# Substitutions in a minibinder against a DUF2591 domain-containing protein

The binder covers a surface of short helices and loops on a DUF2591 domain-containing protein from Enterobacteriaceae, where glycines and hydrophobic side chains lie among charged residues. The 82-residue starting design meets this surface mainly through its first helix.

Target sequence: MKVKTSQLTGRQLDFATAVSIGWGDGGYRERHLHILPEYTTGWMECGGVLTEFITGLALHNRKEHWIASALNGPSQVGKSPQEAICRAVVLARLGDEVDIPDELTN

Starting design: PPPAYEFESEDDAAMKVFFRVRDRVGEAARRRGLRLRFRTDDDGRRVVSVVDAAGRADSTSVPPEDRSADRLIAFVRRVLAR

The two are predicted to dock like this:
């Protein structure tokens, strides 16, 4: 199922993040969905994404939203820094729509 | 183009460690035209290989009791620094 990158959250955004950094380039297998890293909620998981792909991260004043930008990509927002980071890298590397496995659509 | 990351393991615990290694050093390896290969061997050891364009590989392994990615990350970084 195709999902807009700006609407990705939770495990769908975790999956898209994984694909964007190389899961789909020979590393992805359907059997690995149960150990899909929690990029959107964990700093241990998101830290590599931040250090390797992100050129800007800021808290939006008084709105409690985070803004992140990846190299050569437009900024994205998120309710947490990890969510903004993940959306930014997904947009820059996969574009504004992502194919999400049916297992993650409900 | 050839895959940047190859995973050959049925061991979920090993795969979680391998994902941490890939997430920390994979892009640095990719920028240098290097590939990472991850597998578990017959003894259950967790093996990481850095493979160049010619197919030459530098490898290390850790015992299955090592649940951290740190030794494997350090190995990849040493290969990248050469």
């Amino acid at each position: 199922m195709k999902v807009k990158t700006s609407q990705l959250t939770g495990r769908q955004l975790d999956f898209a993040t994984a694909v964007s950094i190389g899961w789909g380039d020979g590393g992805y297998r359907e059997r690995h969905l149960h150990i899909l890293p929690e990029y959107t909620t964990g700093w241990m998981e998101c830290g590599g994404v931040l250090t390797e792909f992100i050129t800007g991260l800021a808290l939006h004043n008084r709105k409690e939203h985070w803004i992140a930008s990846a190299l050569n990509g437009p900024s994205q927002v998120g309710k947490s820094p990890q969510e903004a980071i993940c959306r930014a890298v997904v947009l820059a590397r996969l574009g504004d729509e992502v194919d999400i496995p049916d297992e993650l659509t409900n | 183009p050839p895959p940047a990351y190859e995973f050959e393991s049925e061991d979920d615990a090993a795969m979680k460690v391998f994902f941490r290694v890939r997430d920390r050093v994979g892009e640095a390896a990719r920028r240098r035209g290097l590939r990472l290969r991850f597998r578990t061997d017959d003894d259950g050891r967790r093996v990481v290989s850095v493979v160049d364009a010619a197919g030459r590989a530098d490898s290390t392994s850790v015992p299955p009791e090592d649940r951290s990615a740190d030794r494997l990350i350090a190995f990849v970084r040493r290969v990248l620094a050469r």

All structures here are modeled, and every effect on binding is a prediction drawn from them. Each step is compared with the parent sequence, the best design up to that point.

## Step 1: D12V+F19L

Binder Asp12 hydrogen-bonds to target His34 and touches Ile35, while binder Phe19 rests against target Trp23, Ile35 and Pro37. D12V+F19L likely makes a much looser binder than the parent sequence. No reliable pose emerges. Valine cannot keep the hydrogen bond and leucine offers no aromatic face, so either may be responsible.

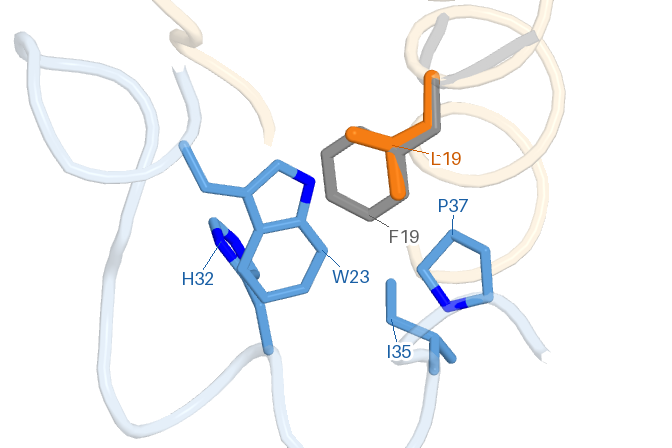
F19L, overlaid on the parent's pose near target Trp23, Ile35 and Pro37, with the old side chain gray, the new one orange and target residues blue. Dashes in these pictures mark polar contacts in a single prediction; only those that persist from model to model count as bonds in the text.

## Step 2: Y5F+V25A

Binder Tyr5 lies against target Gly22, and binder Val25 has no persistent target contact. With Y5F+V25A, the predicted result is a tighter binder. Phe5 still covers target Gly22 and Ala25 stays off the interface, so the contacts do not explain the gain. Both substitutions enter the parent sequence.

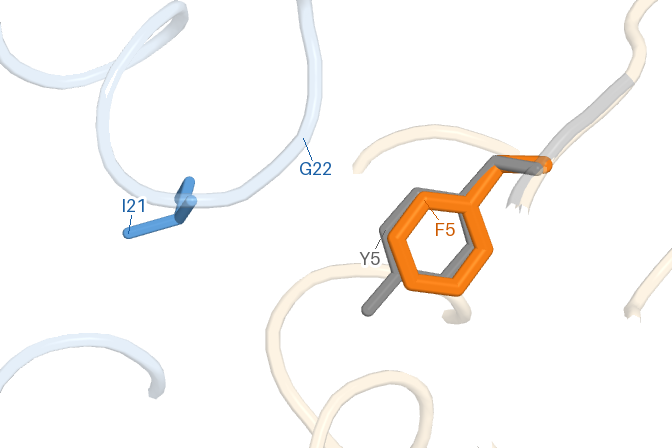
Y5F beside target Ile21 and Gly22.

## Step 3: R24K+R31H

Binder Arg24 hydrogen-bonds to the backbone of target Met44 and covers Gly47 and Gly48. Binder Arg31 grazes target Glu52. The prediction for R24K+R31H is a large loss in affinity. The variant cannot be placed with confidence. Lysine lacks arginine's flat guanidinium group, and histidine is shorter and mostly neutral, either of which could matter.

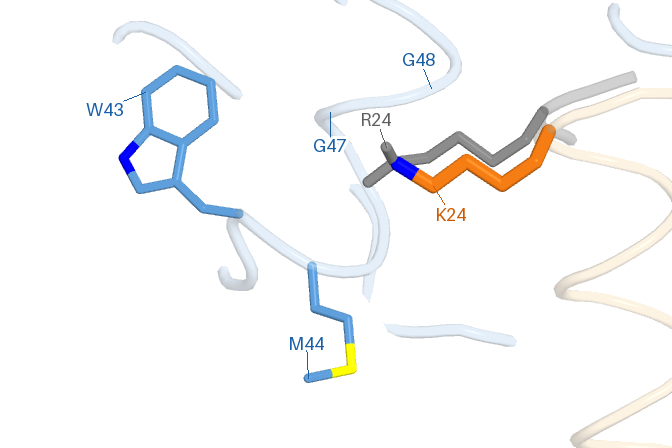
R24K near target Met44, Gly47 and Gly48.

## Step 4: F19Y+A28R

Binder Phe19 contacts target Trp23, His32, Ile35 and Pro37, while binder Ala28 just reaches target Glu52. Introducing F19Y+A28R is expected to lower binding. Tyr19 hydrogen-bonds to target His32, and binder Glu10 gains a salt bridge to target Arg31, but Arg28 still only brushes target Glu52. Binder Phe5 and Met15 lose their packing against target Gly22 and His32, respectively, which may outweigh the polar gains.

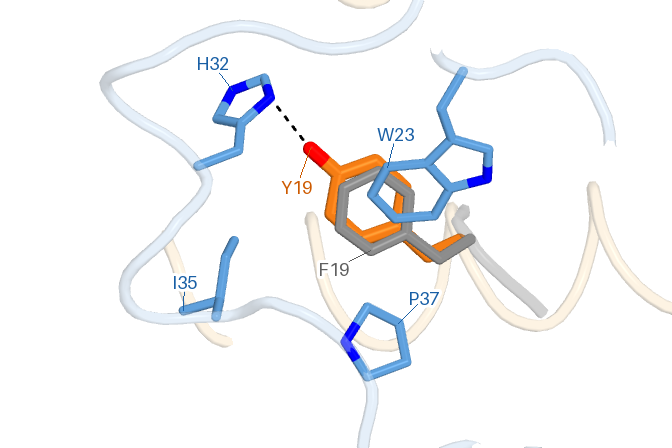
F19Y among target Trp23, His32, Ile35 and Pro37.

## Step 5: R24W

Binder Arg24 spans target Gly47 and Gly48 and bonds to the Met44 backbone. R24W likely makes the binder tighter. Trp24 preserves these contacts, and binder Arg20 gains a salt bridge to target Glu45. Glycines leave the helix backbone exposed, and a broad, rigid indole probably covers it better while still donating a hydrogen bond. Trp24 is carried forward.

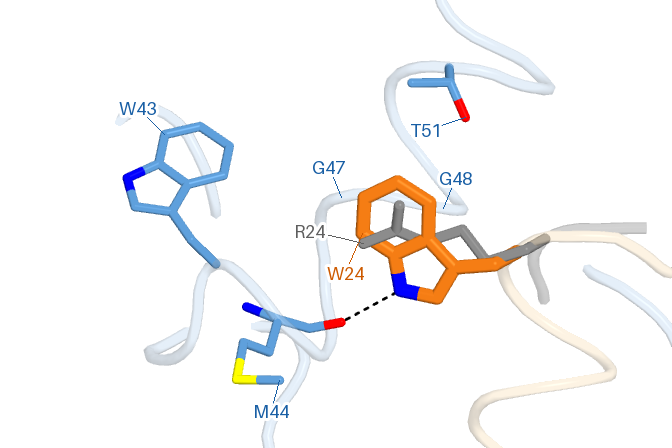
R24W near target Trp43, Met44, Gly47 and Gly48.

## Step 6: R20Q+R31Y

Binder Arg20 leans on target Met44 and pairs with Glu45, and binder Arg31 forms a salt bridge with target Glu52. R20Q+R31Y yields a far looser binder in the prediction. No dependable complex results, plausibly because both acidic target residues lose their positive partners.

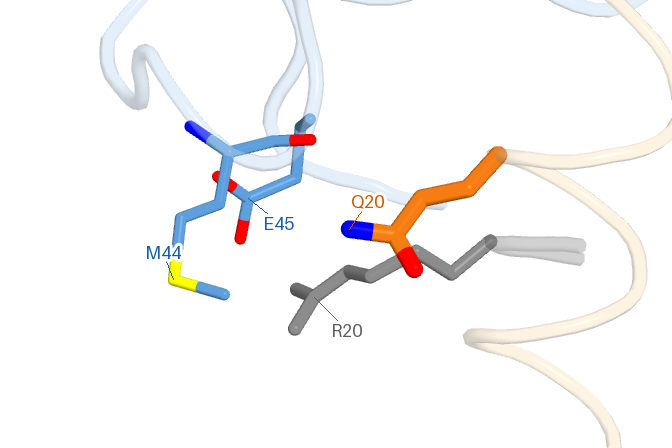
R20Q, overlaid on the parent's pose, with target Met44 and Glu45.

## Step 7: E27L+A28P

Binder Glu27 sits against target Glu52 and Phe53, and binder Ala28 lightly touches target Glu52. For E27L+A28P, the models indicate a large gain in affinity. Leu27 keeps the old contacts and adds target Ile21, while Pro28 remains peripheral. Binder Arg30 gains a hydrogen bond to the target Ile21 backbone, although binder Phe5 loosens from target Gly22. Leucine probably suits the hydrophobic patch and removes a negative charge beside target Glu52, but proline may also contribute. Both join the parent sequence.

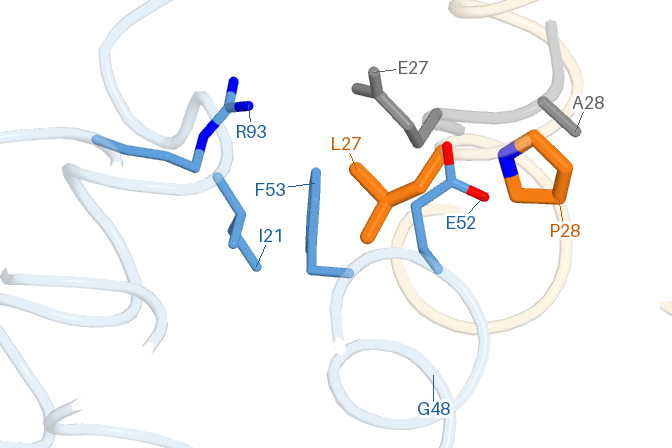
E27L+A28P near target Ile21, Glu52 and Phe53.

## Step 8: R20H+W24R

Binder Arg20 contacts target Met44 and Glu45, and binder Trp24 engages the target Met44 backbone, Gly47 and Gly48. R20H+W24R is predicted to lower binding sharply. His20 keeps the Met44 contact without the salt bridge, and Arg24 only skims the patch that tryptophan covered. Both losses probably count.

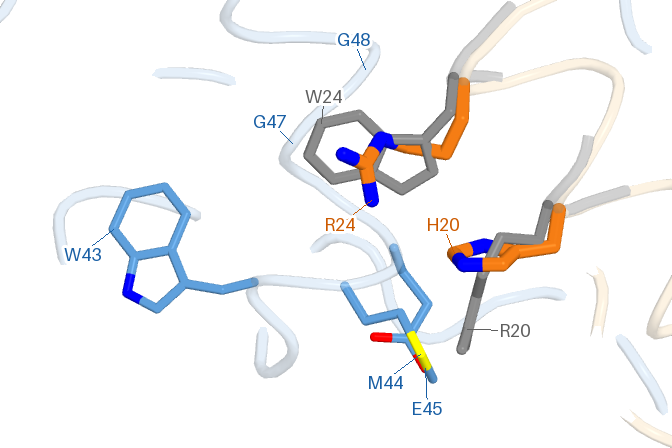
R20H+W24R near target Met44, Glu45, Gly47 and Gly48.

## Step 9: D23Y+P28N

Binder Asp23 touches and hydrogen-bonds to target Tyr39, while binder Pro28 grazes target Glu52. D23Y+P28N likely leaves the binder much looser. Its placement is uncertain. A bulky ring may not fit where the small carboxylate did, though the loss of proline could also be responsible.

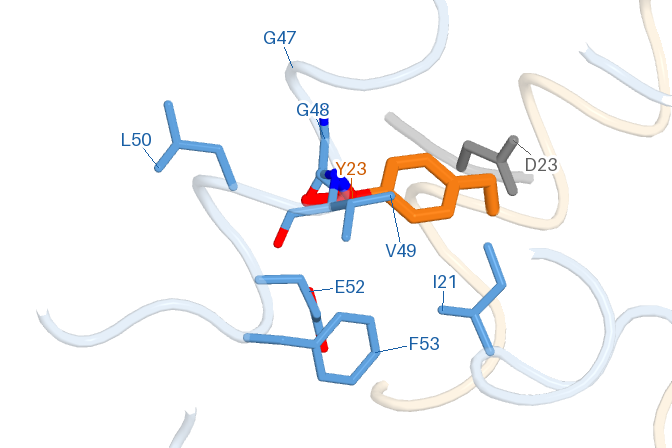
D23Y with target Ile21, Gly48, Glu52 and Phe53.

## Step 10: F19H+L27E

Binder Phe19 covers target Trp23, Ile35 and Pro37, and binder Leu27 meets target Ile21, Glu52 and Phe53. The F19H+L27E variant is computed to bind far more loosely. His19 retains only Trp23, Glu27 loses Ile21, and binder Arg30 loses its backbone hydrogen bond. Polar side chains appear poorly suited to these largely hydrophobic sites.

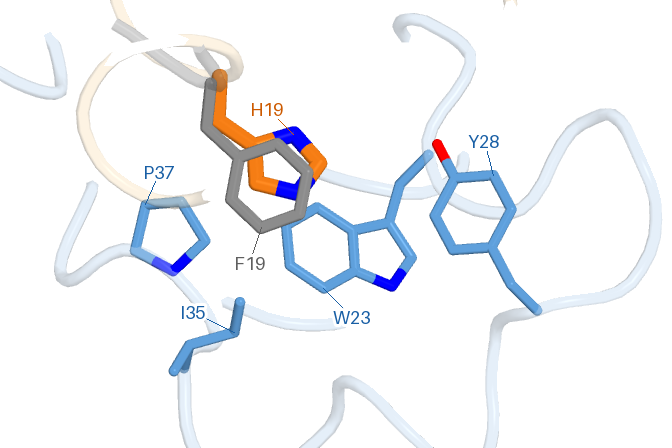
F19H near target Trp23, Ile35 and Pro37.

## Step 11: F38A

Binder Phe38, on the second strand, makes no lasting target contact. F38A probably makes no real difference to predicted affinity. Ala38 is likewise off the interface, which may explain the tolerance. The parent sequence keeps Phe38.

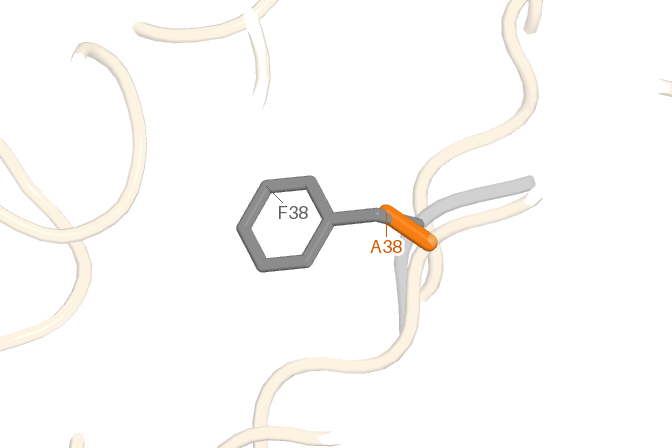
F38A, with no target residue close enough to be drawn.

## Step 12: F5W+R20V

Binder Phe5 skims target Gly22 and Asp25 through Gly27, and binder Arg20 engages target Met44 and Glu45. Introducing F5W+R20V is expected to reduce binding. Trp5 hydrogen-bonds to the Gly22 backbone and lies on Asp25 and Gly26. However, Val20 keeps only Met44, and binder Pro3 loses target Gly26. The missing salt bridge may cost more than tryptophan adds.

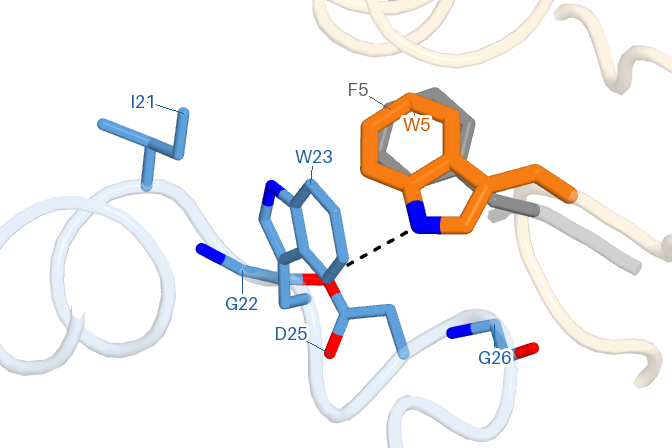
F5W near target Gly22, Asp25 and Gly26.

## Step 13: P3Y

Binder Pro3 nestles against target Asp25 and Gly26. P3Y likely makes the binder far looser. No convincing pose is found, suggesting that this contact needs proline's compact shape or backbone rigidity.

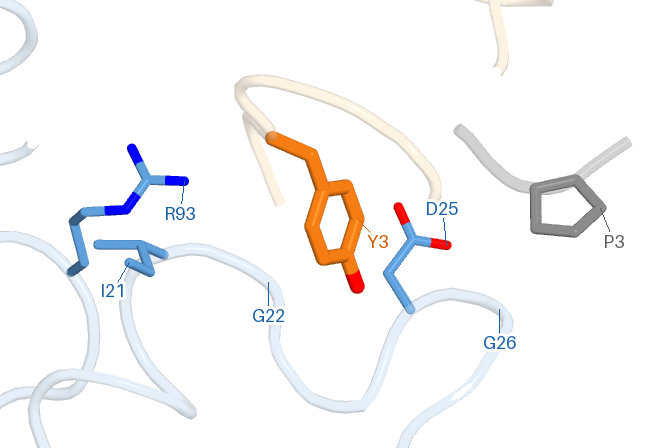
P3Y, overlaid on the parent's pose, near target Asp25 and Gly26.

## Step 14: A4G+R22W

Binder Ala4 brushes target Asp25, and binder Arg22 hydrogen-bonds to target Tyr39. A4G+R22W gives a much looser binder in the models. Trp22 trades Tyr39 for packing and a backbone hydrogen bond at target Ile21, while binder Arg30 loses its own bond there. Binder Pro3 also leaves target Gly26. Tryptophan may disrupt the polar network, and glycine may loosen the binder's N-terminal loop.

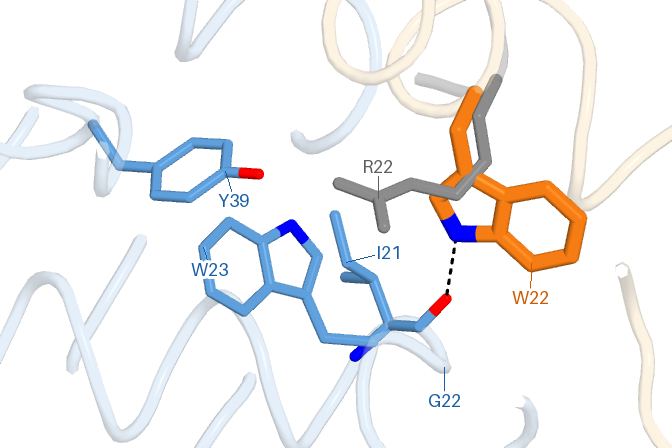
R22W near target Ile21, Trp23 and Tyr39.

## Step 15: R20H+P28G

Binder Arg20 contacts target Met44 and pairs with Glu45, while binder Pro28 is just within reach of target Glu52. R20H+P28G probably brings a large loss in predicted affinity. The complex is poorly defined. Histidine is unlikely to sustain the salt bridge, and glycine may add unwanted flexibility.

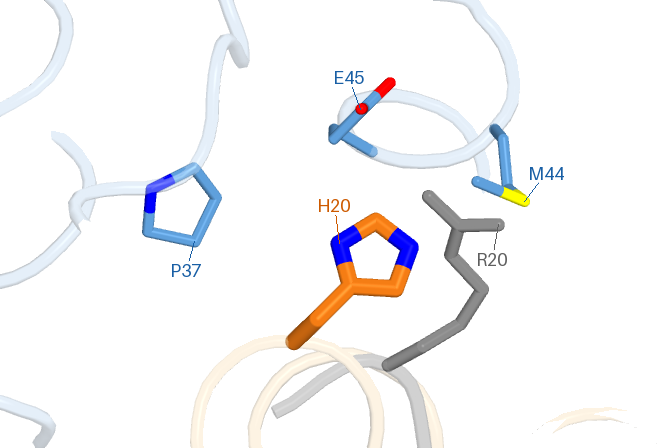
R20H with target Pro37, Met44 and Glu45.

## Step 16: K16L+R22H

Binder Lys16 lies along target Ile35, and binder Arg22 bonds to target Tyr39. Introducing K16L+R22H is predicted to weaken binding greatly. The variant has no reliable pose. Histidine may be too short to reach Tyr39, although its effect cannot be separated from that of leucine.

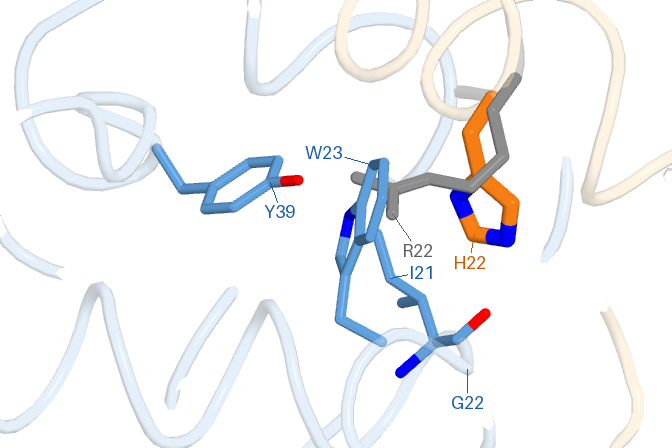
R22H near target Ile21, Trp23 and Tyr39.

## Step 17: F5Y+F7M

Binder Phe5 lightly touches the target loop around Gly22 and Gly26, and binder Phe7 rests on target Gly27. F5Y+F7M likely makes a looser binder. Tyr5 settles on target Gly22, Met7 shifts to target Tyr28, and binder Pro3 loses target Gly26. The fit along this glycine-rich loop may be poorer.

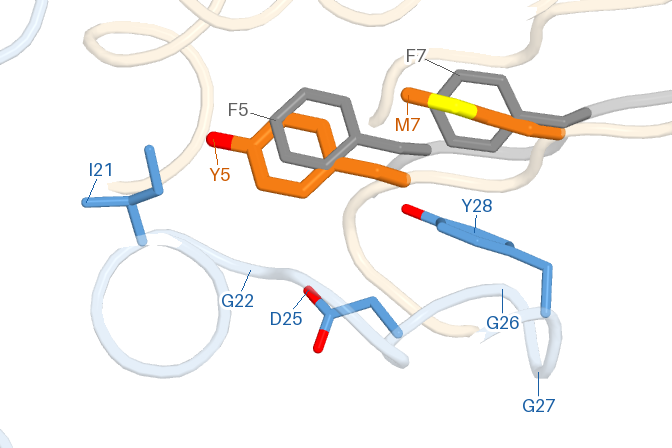
F5Y+F7M along target Gly22, Gly26, Gly27 and Tyr28.

## Y5F+R24W+V25A+E27L+A28P

The best design combines the substitutions from steps 2, 5 and 7. It is predicted to bind far better than the starting design, with a confidently modeled interface.

Final sequence: PPPAFEFESEDDAAMKVFFRVRDWAGLPARRRGLRLRFRTDDDGRRVVSVVDAAGRADSTSVPPEDRSADRLIAFVRRVLAR

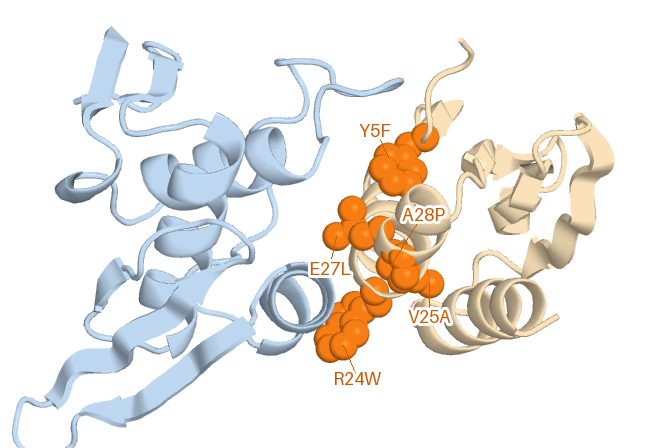
The final complex, with the target pale blue, the binder pale orange and side chains that differ from the start as orange spheres.

## What the predictions favor

The predictions favor hydrophobic anchors along the binder's first helix: phenylalanine at 19 against target Trp23, Ile35 and Pro37, tryptophan at 24 over target Gly47 and Gly48, and leucine at 27 against target Ile21 and Phe53. Around them, they favor binder arginines at 20 and 31 facing target Glu45 and Glu52, and hydrogen bonds from binder Asp12 to target His34, Arg22 and Asp23 to target Tyr39, and Arg30 to the target Ile21 backbone. Binder Pro3 and Phe7 cover the glycine-rich loop.

The models argue against tyrosine at binder position 3, polar residues at 19 or 27, and loss of the positive charge at 20. Support is most direct for Trp24 and Pro3, whose positions are tested singly; the other preferences are inferred from paired substitutions or modeled contacts.